The target is adenylosuccinate synthetase from Amniota.

Target sequence: MTLTNVVLCSLALTKLDILDVLDEIKIGVAYKLGGKRIPYFPANQEILQKVEVEYETMPGWKTDTTGARKWEDLPPKAQNYIRCVENHVGVPVKWVGVGKSRESMIQLF

Starting binder: DEESLEEAVRRAIRRFLRRNRSRSRRSQRVVRRLAILMHTIVEQIKEQGNPELAEEALDIIVHVVEQ

A model of the two together, with the target as the first chain:
């Protein structure tokens, strides 16, 4: 079964810089309905309006990231946020965008 | 504004999930986790009361790249 374990996905996270101003960063880790975690995003609009999101909270970096061009330029707290996203989603982040131009895409691997 | 930001977010998430419906079972799990992330980002920007950033958050694009 080794062939089925090849990494099939990676992520590109764009516009990371919109988070620069936040004091805290919340990461949604689960949807909840009636106080219980559910494994899916409801298709029914009526149920969807009742859904709550469970969060994990991390400190914000409050630093301008738009000038970053490589991983090492990112604030440590932004690096931690990206790694936390990888852990919750279960796939690696390959690209991070920190601005409006294509020059602001940072390749991680 | 004819549509509240929360309604726009939920519509964007539903569209994102529909667009990725044909992906593998593993990729579907990733897509569902990303939908939670999109929801989280918009809610945080809304709490700060910055409408320009809230609209920009709707443009956050997370791409699932399959090998």
């Amino acid at each position: 079964m080794t062939l089925t374990n090849v990494v099939l996905c990676s992520l590109a996270l764009t516009k990371l810089d919109i988070l620069d101003v936040l004091d805290e960063i919340k990461i949604g880790v689960a949807y909840k309905l009636g106080g219980k975690r559910i494994p899916y995003f409801p298709a029914n609009q009526e149920i969807l309006q009742k859904v709550e999101v469970e969060y994990e909270t991390m400190p914000g970096w409050k630093t301008d990231t738009t000038g970053a061009r490589k991983w090492e330029d990112l604030p440590p707290k932004a690096q931690n946020y990206i790694r936390c996203v990888e852990n919750h989603v279960g796939v690696p982040v390959k690209w991070v965008g920190v601005g409006k131009s294509r020059e602001s895409m940072i390749q991680l691997f | 504004d004819e549509e509240s930001l929360e309604e726009a977010v939920r519509r964007a998430i539903r569209r994102f999930l529909r667009r990725n419906r044909s992906r593998s079972r593993r990729s579907q799990r990733v897509v569902r986790r990303l939908a939670i992330l999109m929801h989280t980002i918009v809610e945080q920007i809304k709490e700060q009361g910055n409408p320009e950033l809230a609209e920009e958050a709707l443009d956050i694009i997370v791409h699932v790249v399959e090998q």

All structures here are computed, and each outcome is a predicted shift in binding, not an experimental result.

Round 1 tries V30→L/E66→K, and predicted binding is essentially unchanged. On the binder's second helix, leucine covers the same target residues as valine, V89 and V91, so the extra carbon finds no new partner. Near the C-terminus, K66 lacks the backbone hydrogen bond that E66 makes with target L8. The starting design remains the running best.

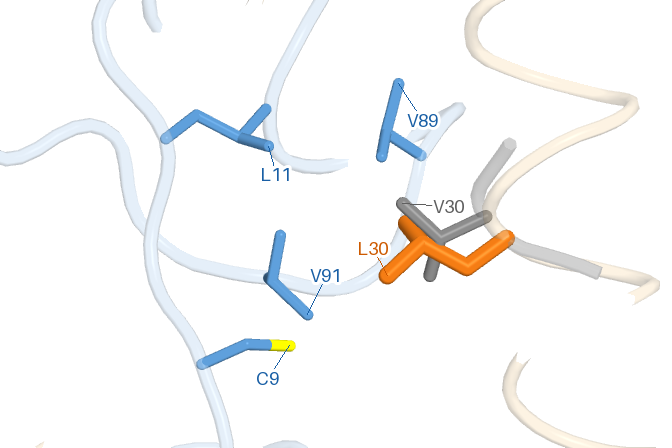
V30→L beside target C9, L11, V89 and V91, with the old side chain gray, the new one orange and target residues blue. Dashes in these pictures mark polar contacts in a single prediction; the description keeps to bonds found in a majority of the models.

Round 2, L34→A/L37→I/H63→Y, is expected to enhance affinity greatly. In the second helix, A34 gives up most of leucine's contact with target L11 and V89, while residue 37 shifts from target V85 to V89. On the binder's strand, Y63 keeps the backbone pairing with target A12, and its larger ring also reaches T14. Trimming the helix may let it settle better, though the mutations' individual shares are unknown. All three are carried forward.

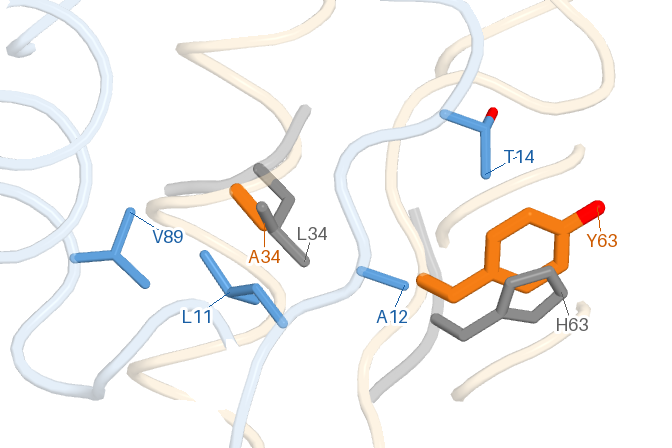
H63→Y and L34→A with target L11, A12, T14 and V89.

In round 3, I13→F/E47→W ranks far lower than the running best. I13, on the first helix, rests against target F41, but phenylalanine makes no lasting contact there. W47 also finds no partner, whereas glutamate at least lies near the oppositely charged target K26. Two hydrogen bonds elsewhere disappear, suggesting that the bulky rings disturb the fit. Both are dropped.

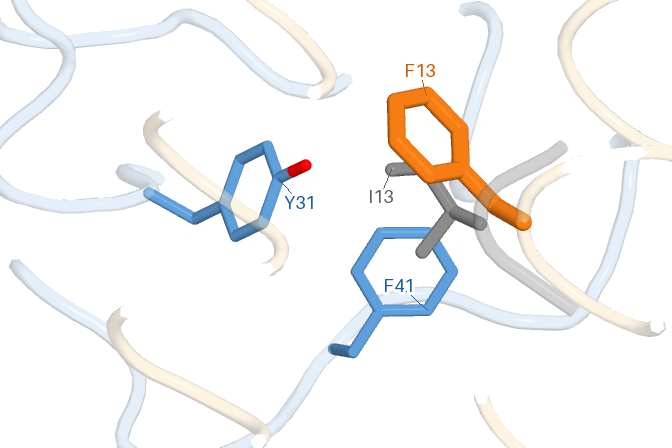
I13→F near target Y31 and F41.

Round 4 makes R10→V/E56→D, and the predicted effect is negative. The long arginine on the first helix spans target F41 and L48, while valine reaches only L48. On the third helix, E56 forms a salt bridge with target K100, which aspartate, one carbon shorter, does not keep. Lost reach plausibly explains the result, and neither mutation stays.

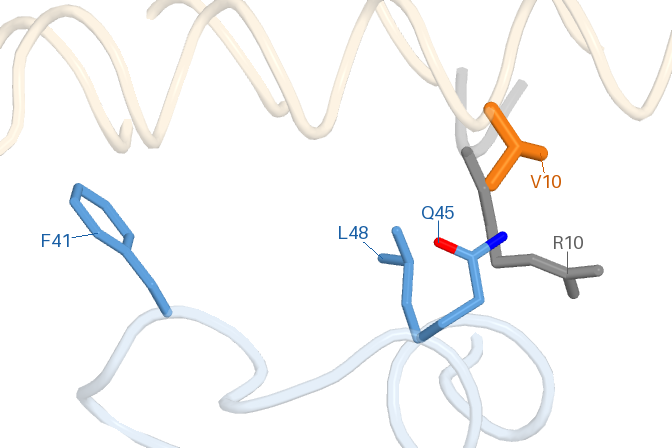
R10→V with target F41, Q45 and L48.

With I60→V/I61→V in round 5, the design ranks about level with the running best. At the entry to the binder's strand, V60 gains a backbone hydrogen bond to target T14, and V61 stays paired with T14 while touching K15. These bonds use the binder's main chain, and valine keeps isoleucine's strand-friendly branching, which may explain the tolerance. Both isoleucines are retained.

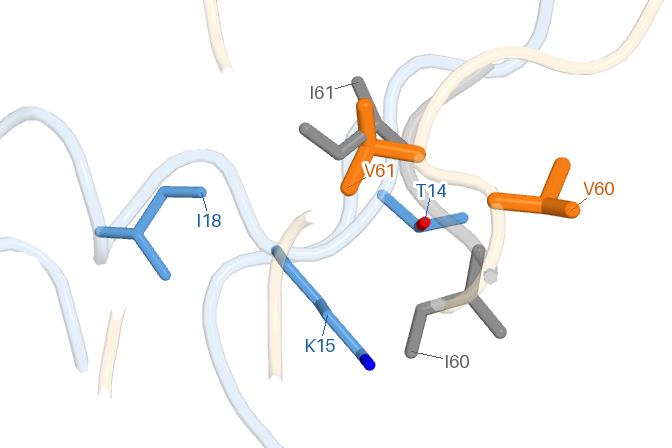
I61→V and I60→V beside target T14, K15 and I18.

Round 6, Q44→E/E56→Q/E66→Q, is predicted to weaken binding sharply. Q44, on the second helix, lies against target L22, I25 and K26 and hydrogen-bonds to the backbone of E24 and K26. Glutamate, which cannot donate a hydrogen bond, keeps only a contact with K26. Neutral Q56 loses the salt bridge to target K100, and Q66 loses an already faint contact. The damage at 44 is a likely contributor, and the set is discarded.

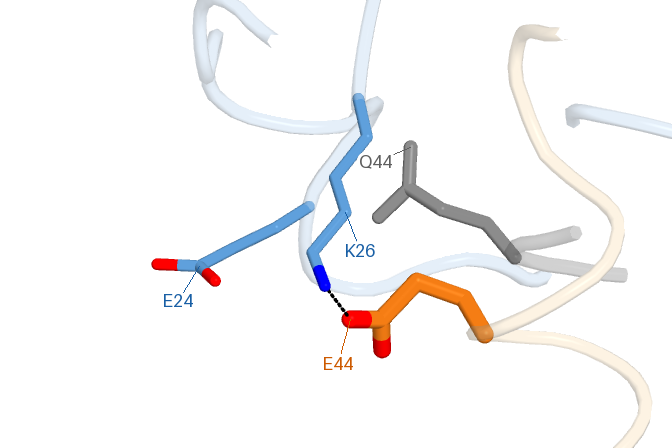
Q44→E near target E24 and K26, with the old binder laid onto the new pose.

Round 7 brings V30→A/R32→Q/N50→H, which is more likely to bind, by the model. A30 still touches target V89 but lets go of V91. Nearby, Q32 exchanges arginine's hydrogen bond to the backbone of target P39 for one to F41, and leans on Y40. In the loop after the second helix, H50 meets target V21, where asparagine had no regular partner. Either new contact could account for the gain, and the trio joins the running best.

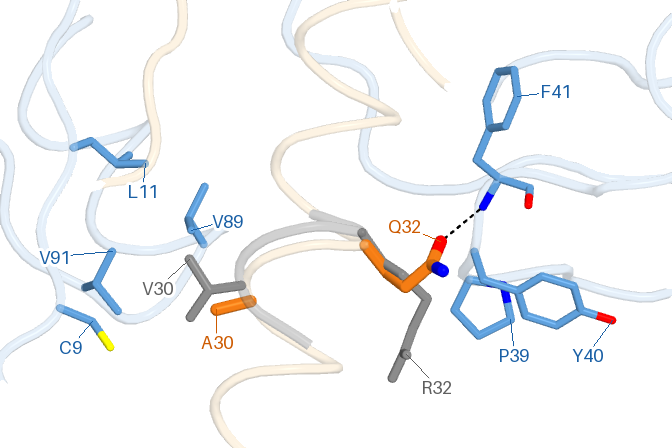
V30→A and R32→Q with target C9, L11, P39, Y40, F41, V89 and V91.

For round 8, I13→F/Q32→S/A57→L is expected to reduce affinity. This time F13 does contact target F41, S32 preserves glutamine's interactions with Y40 and F41, and L57 on the third helix reaches target I18. These contacts don't explain the decline, although binder R10, A34 and I36 each lose a partner, hinting at a shifted fit. Nothing is kept.

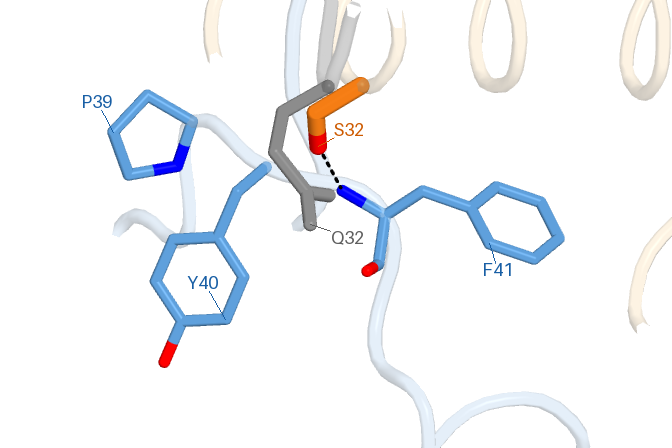
Q32→S beside target P39, Y40 and F41.

In round 9, R33→Y/Q44→S/I45→F has a strongly negative predicted effect. All three sit on the second helix. Y33 adds target H88 to its contact with V89, and F45 adds I18 to L19 and L22. S44 still hydrogen-bonds to the backbone of target K26 but no longer fills the space against L22 and K26. Together with round 6, this suggests that glutamine's length and amide both matter, though crowding by the new rings is also possible. The running best stands.

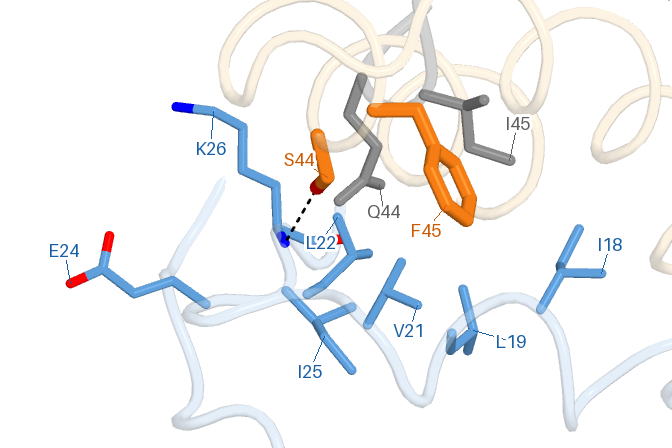
Q44→S and I45→F with target I18, L19, V21, L22, E24, I25 and K26.

Round 10 tests T40→I/Q48→K/V62→M, and it ranks lower. In the second helix, I40 touches more of the target but lacks the hydroxyl with which threonine bonds to the backbone of G28. K48 stays against target L22 yet loses glutamine's hydrogen bonds to the D23 and E24 backbone. On the strand, M62 meets target L13 but no longer pairs with A12. Added nonpolar contact apparently fails to repay the lost bonds, and all three are dropped.

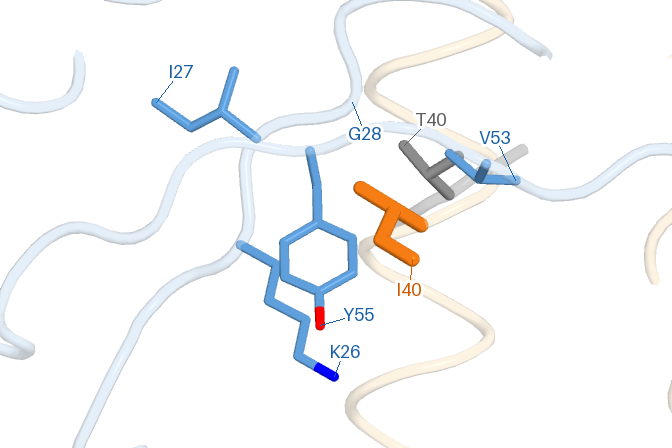
T40→I among target K26, I27, G28, V53 and Y55.

Round 11's I41→K/I61→L is predicted to weaken binding. I41, on the second helix, only skims target L19 and Y81, whereas lysine lies along L19 and hydrogen-bonds to the T14 backbone. L61 is as loosely engaged as isoleucine, but its neighbors I60 and V62 lose their backbone pairing with target T14 and A12. A loosened strand or a charge in nonpolar surroundings could be the cost, and neither mutation is adopted.

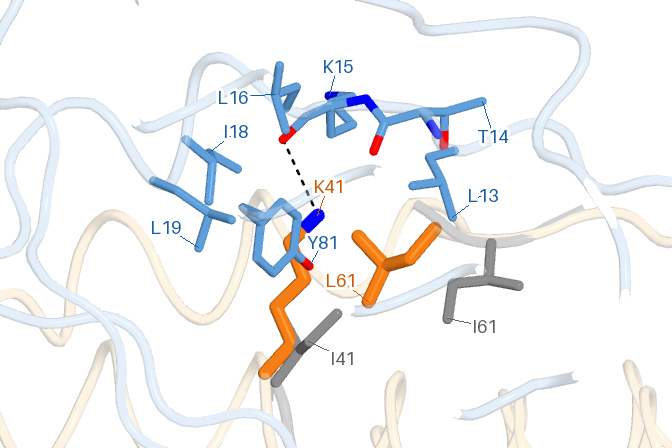
I61→L and I41→K near target L13, T14, K15, L16, I18, L19 and Y81.

With I13→V/V65→H, round 12 is expected to enhance affinity. V13 holds the contact with target F41 using a smaller side chain. At the end of the strand, H65 only grazes target L8 and C9, where valine sits firmly against C9. No added contact explains the improvement, though a preference for compactness at 13 would fit both phenylalanine rounds. The pair enters the running best.

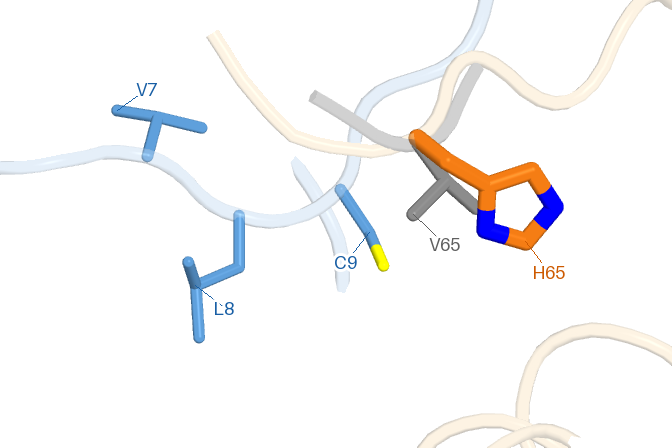
V65→H beside target V7, L8 and C9.

Round 13, R26→L/I45→L/I61→R, is less likely to bind, by the model. L26, early in the second helix, just brushes target V91, where arginine has no stable contact. L45 trades target L19 for I18 while keeping L22. R61 leaves target L13 and bonds to T14 through its backbone, as binder D59 and I60 lose hydrogen bonds to that residue. The strand seems to rearrange its bonds more than add to them, and the mutations are set aside.

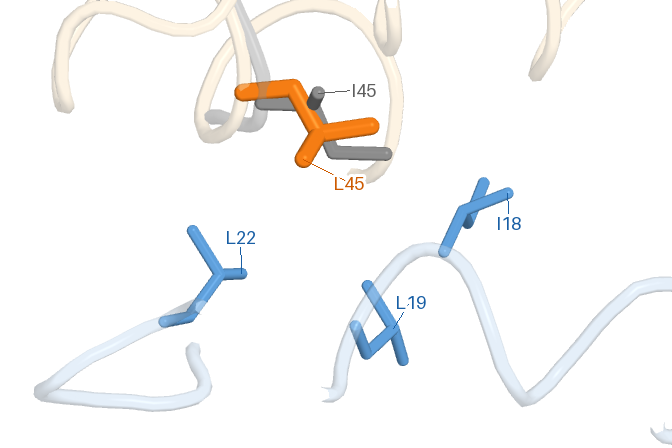
I45→L with target I18, L19 and L22.

In round 14, R10→V/Q48→E/V62→F makes no appreciable difference to predicted affinity. V10 keeps target L48 but loses Q45, and E48 gives up the hydrogen bonds to target D23 and E24. F62 stays paired with target A12 and touches T14. New hydrogen bonds from binder R14 and Q44 may compensate, so neither R10 nor Q48 looks indispensable. The running best is unchanged.

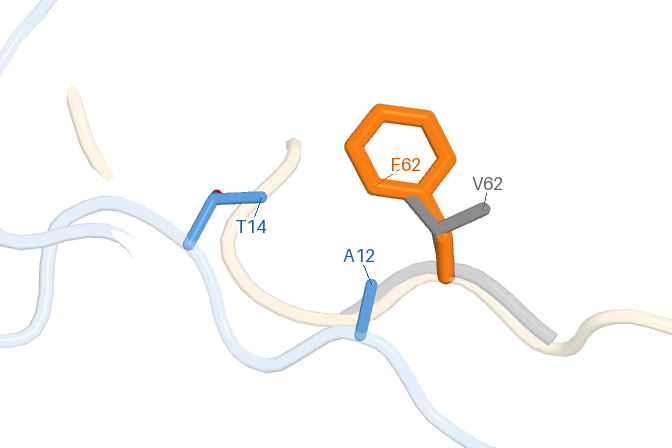
V62→F near target A12 and T14.

Round 15 combines R26→L/V62→F, and the predicted effect is negative. Residue 26 stays clear of the target in either form. F62 now lies against target L13 and loses the backbone pairing with A12, while binder D59 loses its salt bridge to target K15. The ring may be displacing the strand, although removing R26 could also matter. Both are dropped.

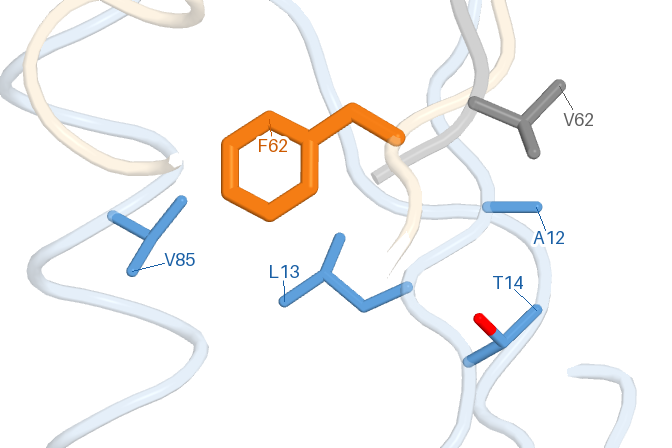
V62→F with target A12, L13, T14 and V85.

Round 16 pairs I61→R/V62→F, which ranks lower than the running best. R61 again swaps target L13 for backbone bonds to T14, and F62 contacts target L11 and L13 without pairing with A12. Every bulky replacement at 62 that loses this pairing belongs to a lower-ranked design, while the one that keeps it breaks even. That points to the pairing as more valuable than extra side-chain contact, and neither mutation is kept.

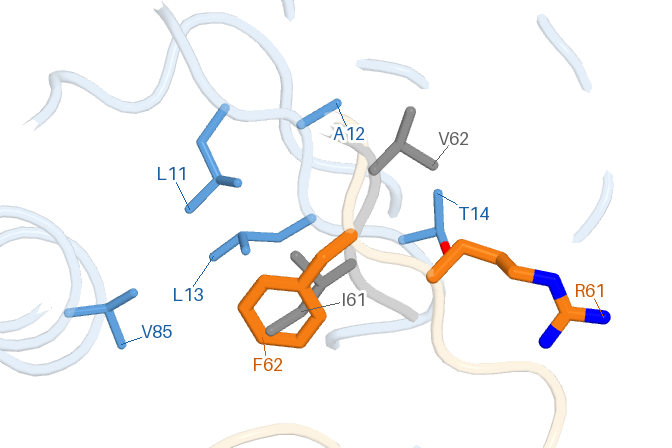
V62→F and I61→R beside target L11, A12, L13, T14 and V85.

The overall best is the round 12 design, carrying I13→V/V30→A/R32→Q/L34→A/L37→I/N50→H/H63→Y/V65→H. It has a confidently modelled interface and is predicted to bind far better than the starting binder.

Final binder: DEESLEEAVRRAVRRFLRRNRSRSRRSQRAVQRAAIIMHTIVEQIKEQGHPELAEEALDIIVYVHEQ

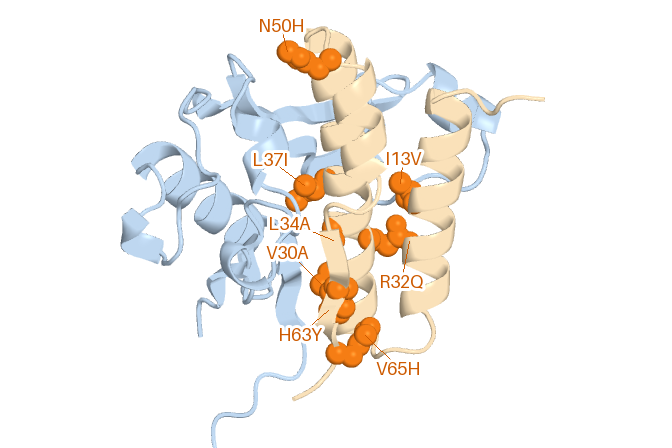
The whole final complex, with the target pale blue, the binder pale orange and side chains that differ from the start as orange spheres.

For this target, the predictions favor a binder strand that pairs along the target's backbone, with binder I60, V62, V64 and E66 bonding to T14, A12, S10 and L8. Branched isoleucine or valine suits 60 to 62, tyrosine at 63 covers target C9 and L11, and an acidic residue at 59 complements target K15.

Along the second helix, the favored designs have alanine at 30 and 34 facing target V89, and isoleucine at 36, 37 and 45 for nonpolar contact. Polar side chains engage the target's exposed backbone: binder Q32 with F41, T40 with G28, Q44 with K26 and, less critically, Q48 with D23 and E24. Binder E47 pairs with target K26, and H50 rests on target V21. On the first helix, compact aliphatic residues, V13 and L17, sit against target F41.

The predictions argue against phenylalanine at 13, replacing Q44 or the T40 hydroxyl, and long or bulky residues at 61 and 62 that unsettle the strand. Since every mutation was tested in company, these preferences are inferences, but across the rounds a close fit with intact backbone hydrogen bonds tends to fare better than added bulk.